Researcher: The target is a putative PIN family toxin from a toxin-antitoxin system of the Microgenomates group, possibly just one domain of it. The binder is an 84-residue minibinder.

Target: MKKVFLDSSVLVAASASLTGASAYILGLCREKKIKGYISIDVINESRKNIFLKLNKKAQKRFIVFKKLANLIIVSPPNKGLIHISAKVINIKDAPILAAAIESKADFLVSLDRKDFLRPKVLEFAKPLKIILPGVFVMKYLR

Starting binder: MSEEELKKLTDEELAKEFDKFMDIMAAFLKEYAKENPNKKLTFDEEEVFKKMEELLKKAFGPRRAKYYMKIFKEQFREAIEDLQ

Here is the predicted structure of the unmutated complex.
């Protein structure tokens, strides 16, 4: 069973629309076809963006995803790993990257091309594979 | 989704193709929801699936269309309810 850590961009996209790769991935987590991981930082960032910027439908979907998608909330990451992660990614995202690495997930799924999907971050995170939701579905789900 | 098909596309091309599929699905569902307001399931699912499969075959060829139809069928009921 594949283990996937979900970035806040995935939760935001899934809440904004049920017709996308992010929502499909959350559905697979709900059905226990893949194992989904998040951190408290992902939850807090997702809630902030969804409740401040998106409509009531998206807010309800977020609540439903949290309740029904069987997401595992990982322990806070090692502060030393956060510090090192901040050398390769924006300090705002360092706790999320560190949590994903420590979770022992196979993948970190993110839509954030500007921060998470940069070559330096991809190399730092190995063996954790950072990947777009659509690419994950197309390459790793059959 | 054969390994050979995957080797021919970059990650960006795969993401773009999946986005194209989702755009086709979203547009189809929006139009369907406009024509069937406040209806739960007063439509012929077989006719809906046939129409979607024809669109997907045109856009992606028959093999990819079969893969995307599986995803469409899994999401159709919830997605149409969400749009109404």
């Amino acid at each position: 069973m594949k283990k996937v850590f979900l970035d806040s961009s995935v939760l935001v996209a899934a809440s904004a629309s049920l017709t996308g790769a992010s929502a499909y991935i959350l559905g697979l987590c709900r059905e226990k076809k893949i194992k989904g991981y998040i951190s408290i930082d992902v939850i807090n960032e997702s809630r902030k963006n969804i409740f401040l910027k998106l409509n009531k439908k998206a807010q309800k979907r977020f609540i439903v995803f949290k309740k029904l998608a069987n997401l595992i909330i990982v322990s806070p990451p090692n502060k030393g790993l956060i510090h090192i992660s901040a050398k390769v990614i924006n300090i705002k995202d360092a706790p999320i990257l560190a949590a994903a690495i420590e979770s022992k997930a196979d993948f970190l799924v993110s839509l954030d091309r500007k921060d998470f999907l940069r070559p330096k971050v991809l190399e730092f995170a190995k063996p954790l594979k950072i990947i777009l939701p659509g690419v994950f579905v197309m390459k790793y789900l059959r | 989704m054969s390994e050979e098909e995957l080797k021919k596309l970059t990650d960006e091309e795969l993401a773009k193709e999946f986005d194209k599929f989702m755009d086709i699905m979203a547009a189809f569902l929006k139009e369907y929801a406009k024509e069937n307001p406040n209806k739960k399931l007063t439509f012929d699912e077989e006719e809906v699936f046939k129409k979607m499969e024809e669109l997907l075959k045109k856009a992606f060829g028959p093999r990819r269309a079969k893969y995307y139809m599986k995803i469409f069928k899994e999401q159709f009921r919830e997605a149409i309810e969400d749009l109404q």

Where is the site?

Modeller: It is mostly helical, spanning target residues from L18 to E31, then K57, R61, F65 and R113, and the C-terminal stretch from L132 to R142. Every structure and binding outcome here is a computer prediction, with nothing measured. Mutations are in the binder, and each mutant is compared with the parent, the best design so far.

Researcher: What do E17I and M22L do together?

Modeller: They are expected to hurt. Both lie in helix 2, but neither the starting binder nor this mutant docks convincingly, so contacts offer no explanation.

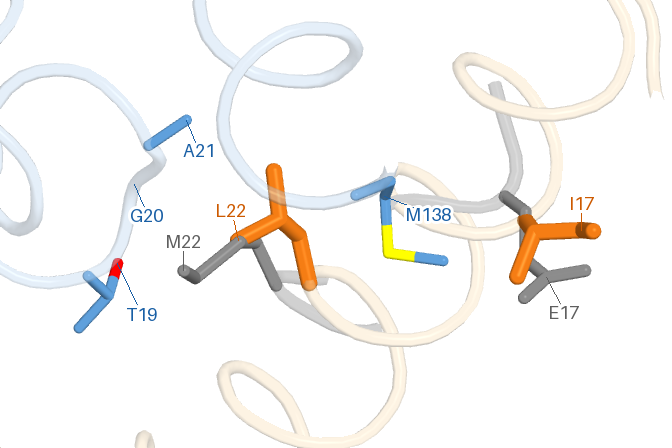
Binder mutations M22L and E17I near target T19, G20, A21 and M138, with old side chains gray, new ones orange and target residues blue. Here and below, any dashes link polar atoms that lie close in one sampled model; the discussion ignores those that don't recur across predictions.

Researcher: And F18E with E74A?

Modeller: This pair is predicted to be deleterious. It swaps an aromatic ring for a charge in helix 2 and removes a charge from helix 4. The binder's placement remains uncertain, and the two effects cannot be separated.

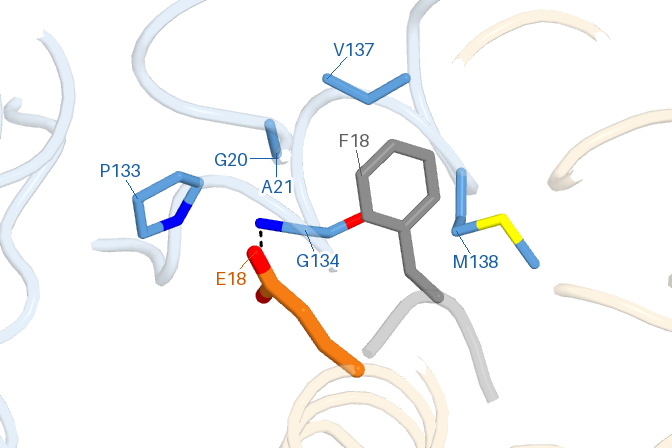
Binder F18E near target G20, A21, P133, G134, V137 and M138.

Researcher: What about M22Q alone?

Modeller: It is predicted to be beneficial and becomes the parent. The binder now settles into a credible position, with Q22 against target G20. Glycine leaves the backbone accessible, which may suit a polar amide, although no hydrogen bond is evident.

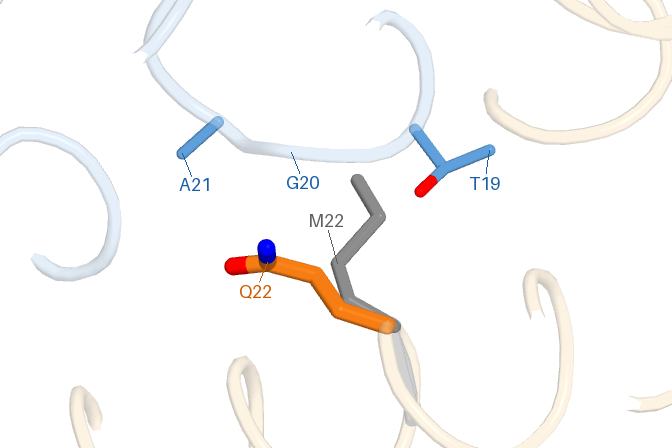
Binder M22Q beside target T19, G20 and A21.

Researcher: How does D11E fare?

Modeller: It is expected to hurt. In helix 2, D11 rests on target V135 and forms a salt bridge with K139, whereas the mutant has no reliable docking position. The charge is unchanged, so the shorter reach of aspartate probably matters.

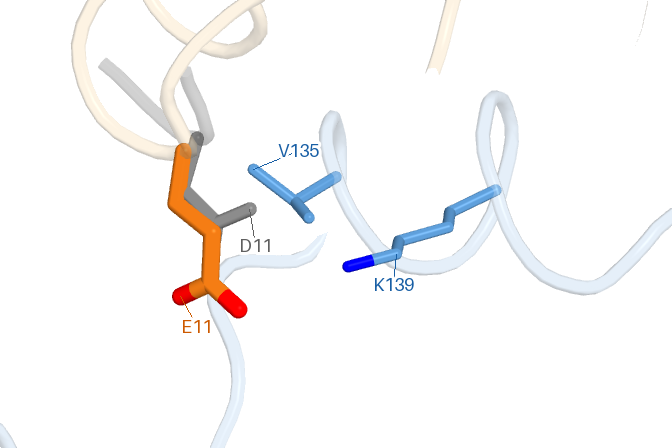
Binder D11E beside target V135 and K139.

Researcher: What happens with R63S?

Modeller: The prediction is neutral, and the parent keeps arginine. Neither side chain makes a lasting contact with the target from this spot in helix 4.

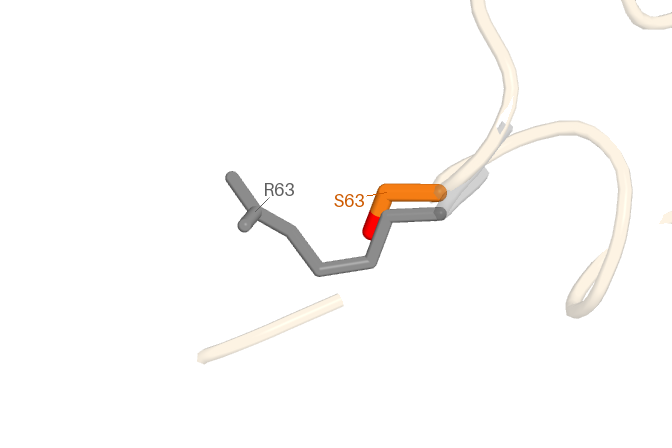
Binder R63S, with no target residue close enough to draw.

Researcher: And L6V with E78D?

Modeller: Together they are expected to help, and both carry forward. Each side chain shortens but keeps its partner: position 6 in helix 1 packs against target K139, and position 78 in helix 4 pairs with target R30. Binder E17 also gains contact with target M138. The fit may be closer, but neither mutation can be credited alone.

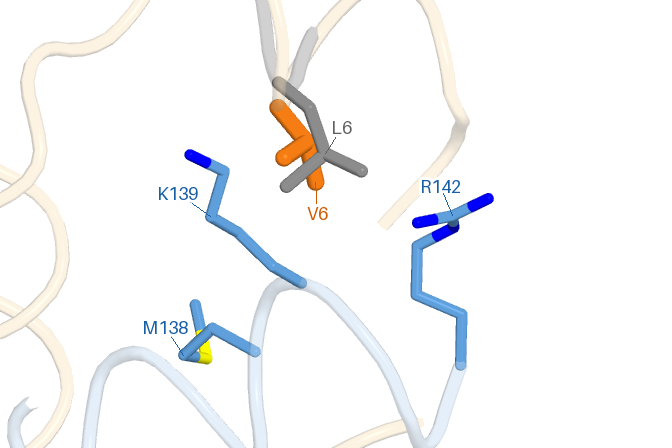
Binder L6V near target M138, K139 and R142.

Researcher: What do Q22N and E74K give?

Modeller: A mutant predicted to be deleterious. The shorter N22 only grazes target T19 and G20. K74 gives up glutamate's hydrogen bond to target Y24, though it lies along Y24, G27 and L28 and forms a salt bridge with E31. Binder D78 also loses its bridge to target R30. The losses seem to outweigh the gains, but either mutation could be responsible.

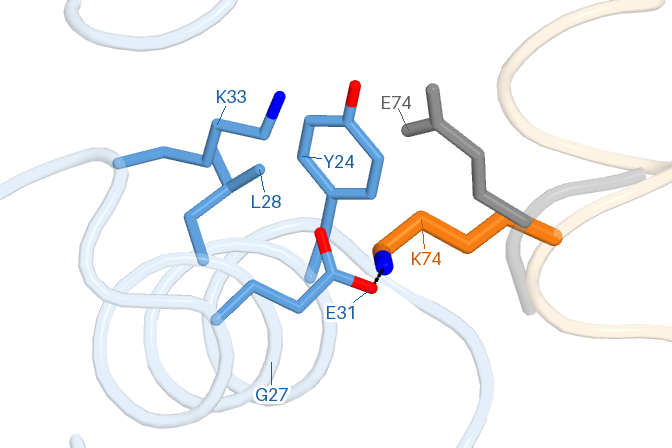
Binder E74K near target Y24, G27, L28, E31 and K33.

Researcher: What about A15Q?

Modeller: That is expected to help, making it the new parent. The helix 2 alanine hardly reaches target R113, L132 and V135. Glutamine packs against L132 and hydrogen bonds to the backbone of G134 and V135, so its length and amide plausibly put an empty space to use.

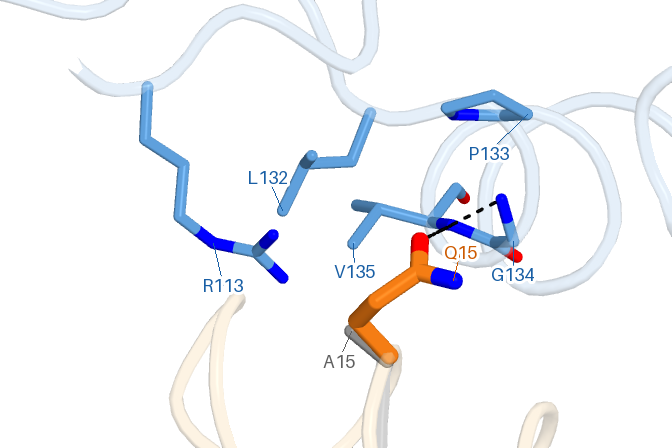
Binder A15Q beside target R113, L132, P133, G134 and V135.

Researcher: How does F18W do?

Modeller: It is predicted to be deleterious, so phenylalanine stays. Both rings sit against target A21, G134, V137 and M138. The larger one finds no new partner, but the contacts do not show why it does worse.

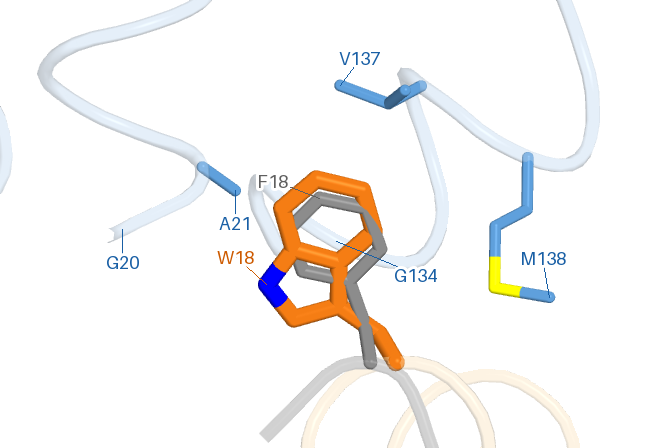
Binder F18W among target G20, A21, G134, V137 and M138.

Researcher: And L14F?

Modeller: It is expected to hurt badly. L14 nestles from helix 2 against target V135, M138 and K139, and with phenylalanine the binder no longer docks with any certainty. A broad, rigid ring probably cannot fit where the branched leucine does.

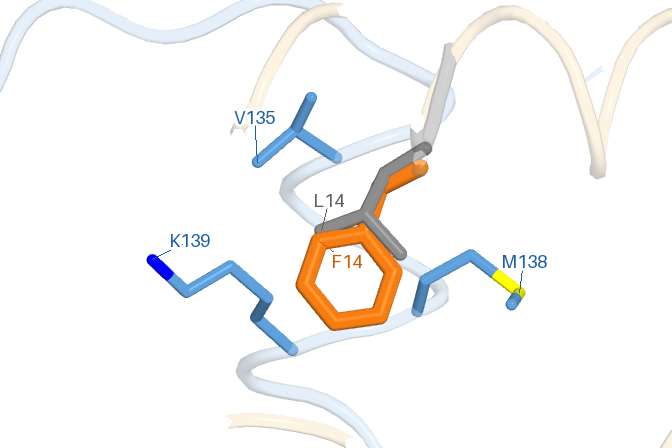
Binder L14F beside target V135, M138 and K139.

Researcher: What is the effect of E12H?

Modeller: A deleterious one, the prediction says. E12 in helix 2 forms a salt bridge with target R113, while histidine holds no steady contact. Being shorter and mostly uncharged, it is likely a poor partner for arginine.

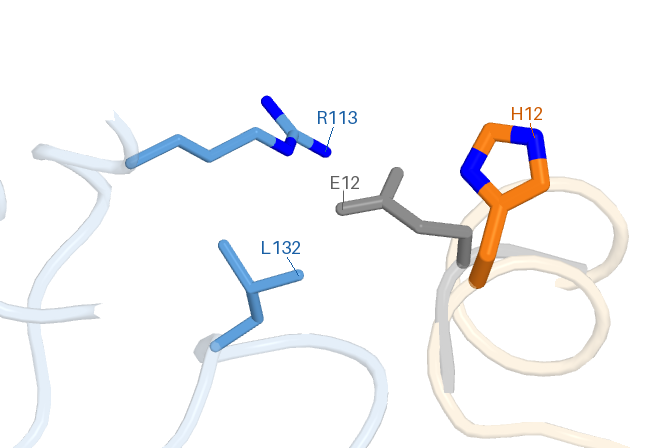
Binder E12H near target R113 and L132.

Researcher: What about E74M with D78M?

Modeller: The pair is predicted to be beneficial and joins the parent. Position 74 trades its hydrogen bond to target Y24 for packing along Y24, G27, L28 and E31. Position 78 trades its salt bridge with target R30 for packing on A23. Flexible nonpolar chains may suit this helix face, though the credit is shared.

Elsewhere, binder F18 reaches target G20, binder Y68 meets target M138, and binder Q75 hydrogen bonds to the target's T19 backbone. Binder L14 loses touch with target V135, and binder Q15 and D82 lose backbone hydrogen bonds with target G134 and K57, respectively.

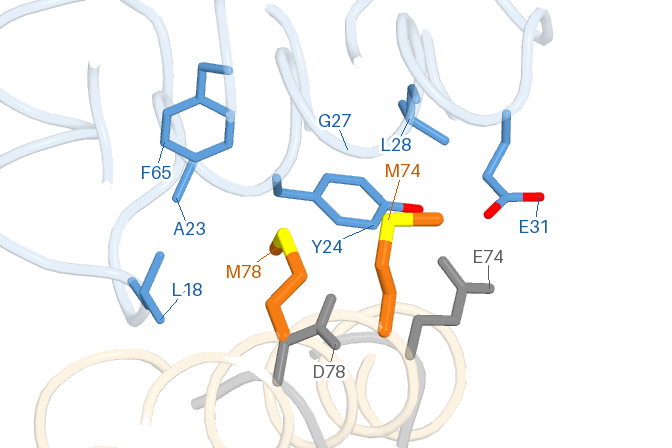
Binder E74M and D78M near target L18, A23, Y24, G27, L28, E31 and F65.

Researcher: And E81F?

Modeller: It is expected to hurt. E81 in helix 4 forms a salt bridge with target R30, and phenylalanine finds no stable partner. Binder E3 gains a bridge to target R142, but binder M74 leaves target L28, and binder D82 loses its bridge to target K57 and its packing on R61. Removing the acid may loosen this end of the helix.

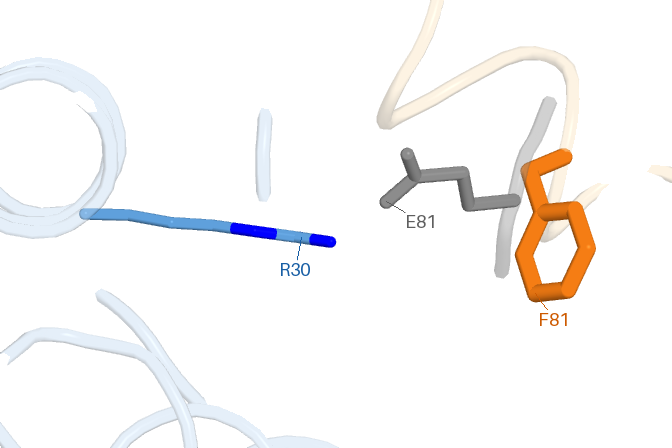
Binder E81F near target R30.

Researcher: What does E81R do?

Modeller: It too is predicted to be deleterious. The salt bridge gives way to a positive charge close to target R30. Both substitutions suggest that this position needs its acid, and E81 stays.

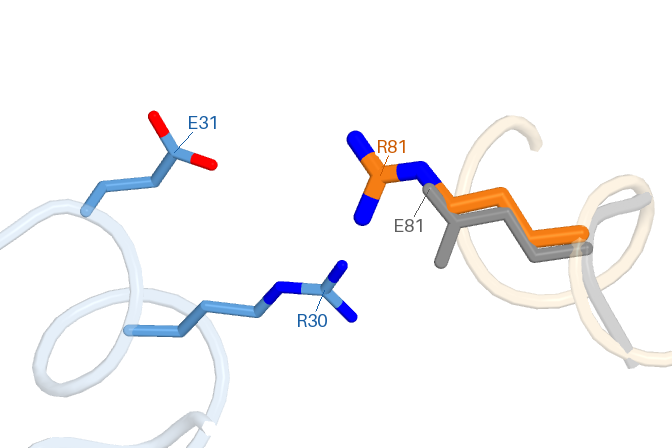
Binder E81R near target R30 and E31.

Researcher: How does F18W fare on the current parent?

Modeller: Here it is expected to help, and it is kept. Both rings touch target G20, A21, G134, V137 and M138, while binder Q75 loses its hydrogen bond and packing with target T19. Those contacts do not explain the reversal. The parent has acquired M74 and M78 since the earlier F18W mutant, so perhaps a shifted fit accommodates the larger ring.

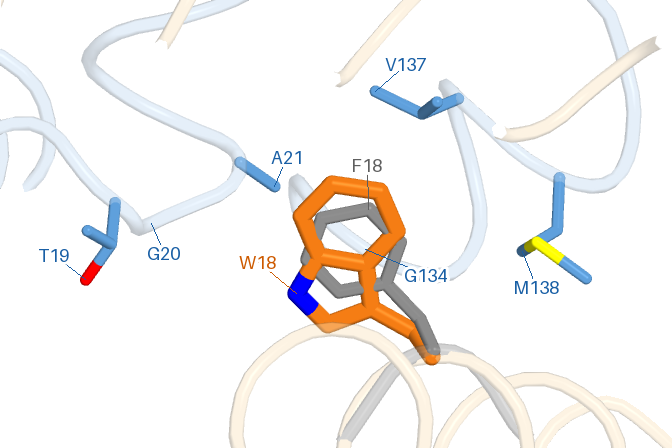
Binder F18W among target T19, G20, A21, G134, V137 and M138.

Researcher: What about E17L, Y67F, Y68F and D82E together?

Modeller: The set is predicted to be beneficial, and all four carry forward. L17 and F68 keep their predecessors' packing on target M138, now with less polar side chains. In helix 4, Y67 hydrogen bonds to the backbone of target V137 and L141 and packs on L141 and R142. F67 gives up those bonds and rests on V137, M138 and R142.

E82 retains packing on target L18 and R61 and the salt bridge with R61, but lacks the bridge D82 makes to K57 in the parent. Binder M1 gains backbone hydrogen bonds with target L141 and R142. A more hydrophobic cover around M138 may be the advantage, but no mutation is isolated.

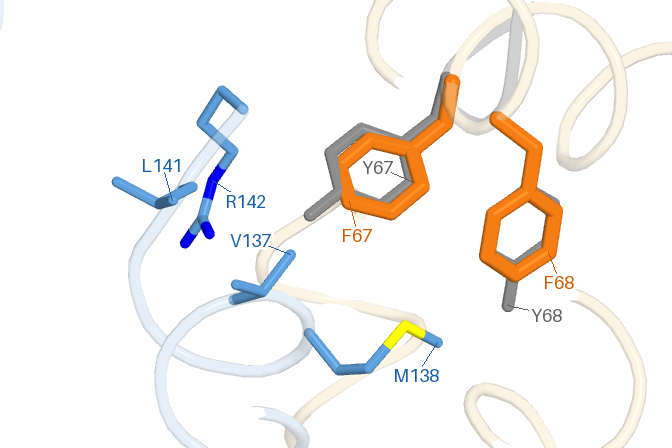
Binder Y67F and Y68F beside target V137, M138, L141 and R142.

Researcher: Which design is best overall?

Modeller: That last mutant, which has a confidently modelled interface and is predicted to bind far better than the start. It carries L6V, A15Q, E17L, F18W, M22Q, Y67F, Y68F, E74M, D78M and D82E.

Final binder: MSEEEVKKLTDEELQKLWDKFQDIMAAFLKEYAKENPNKKLTFDEEEVFKKMEELLKKAFGPRRAKFFMKIFKMQFRMAIEELQ

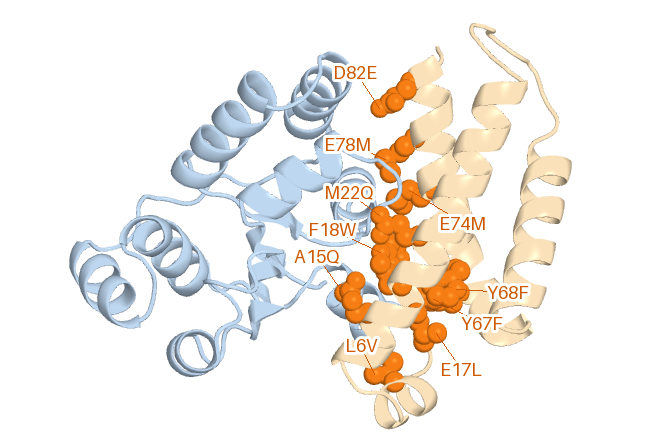
The final complex, with the target pale blue, the binder pale orange and side chains that differ from the start as orange spheres.

Researcher: So what does this target want from a binder?

Modeller: The predictions favor nonpolar cover around target M138, supplied by binder L14, L17, W18, F67 and F68. Position 18 suits an aromatic ring, with the preferred size depending on the rest of the binder. They also favor the methionine pair, with M74 on target Y24, G27 and L28, and M78 ending up on target L18 and F65. Glutamine is favored at 22, against target T19 and G20, and at 15, although its contacts there do not persist in the final model.

Around this core, the predictions favor acids facing the target's basic residues: binder D11 with K139, E81 with R30, and E12, which pairs with R113 in an earlier parent. Binder E3 and E82 add bridges to target R142 and R61. They argue against lengthening D11, replacing the acids at 12 or 81, and above all putting phenylalanine at 14.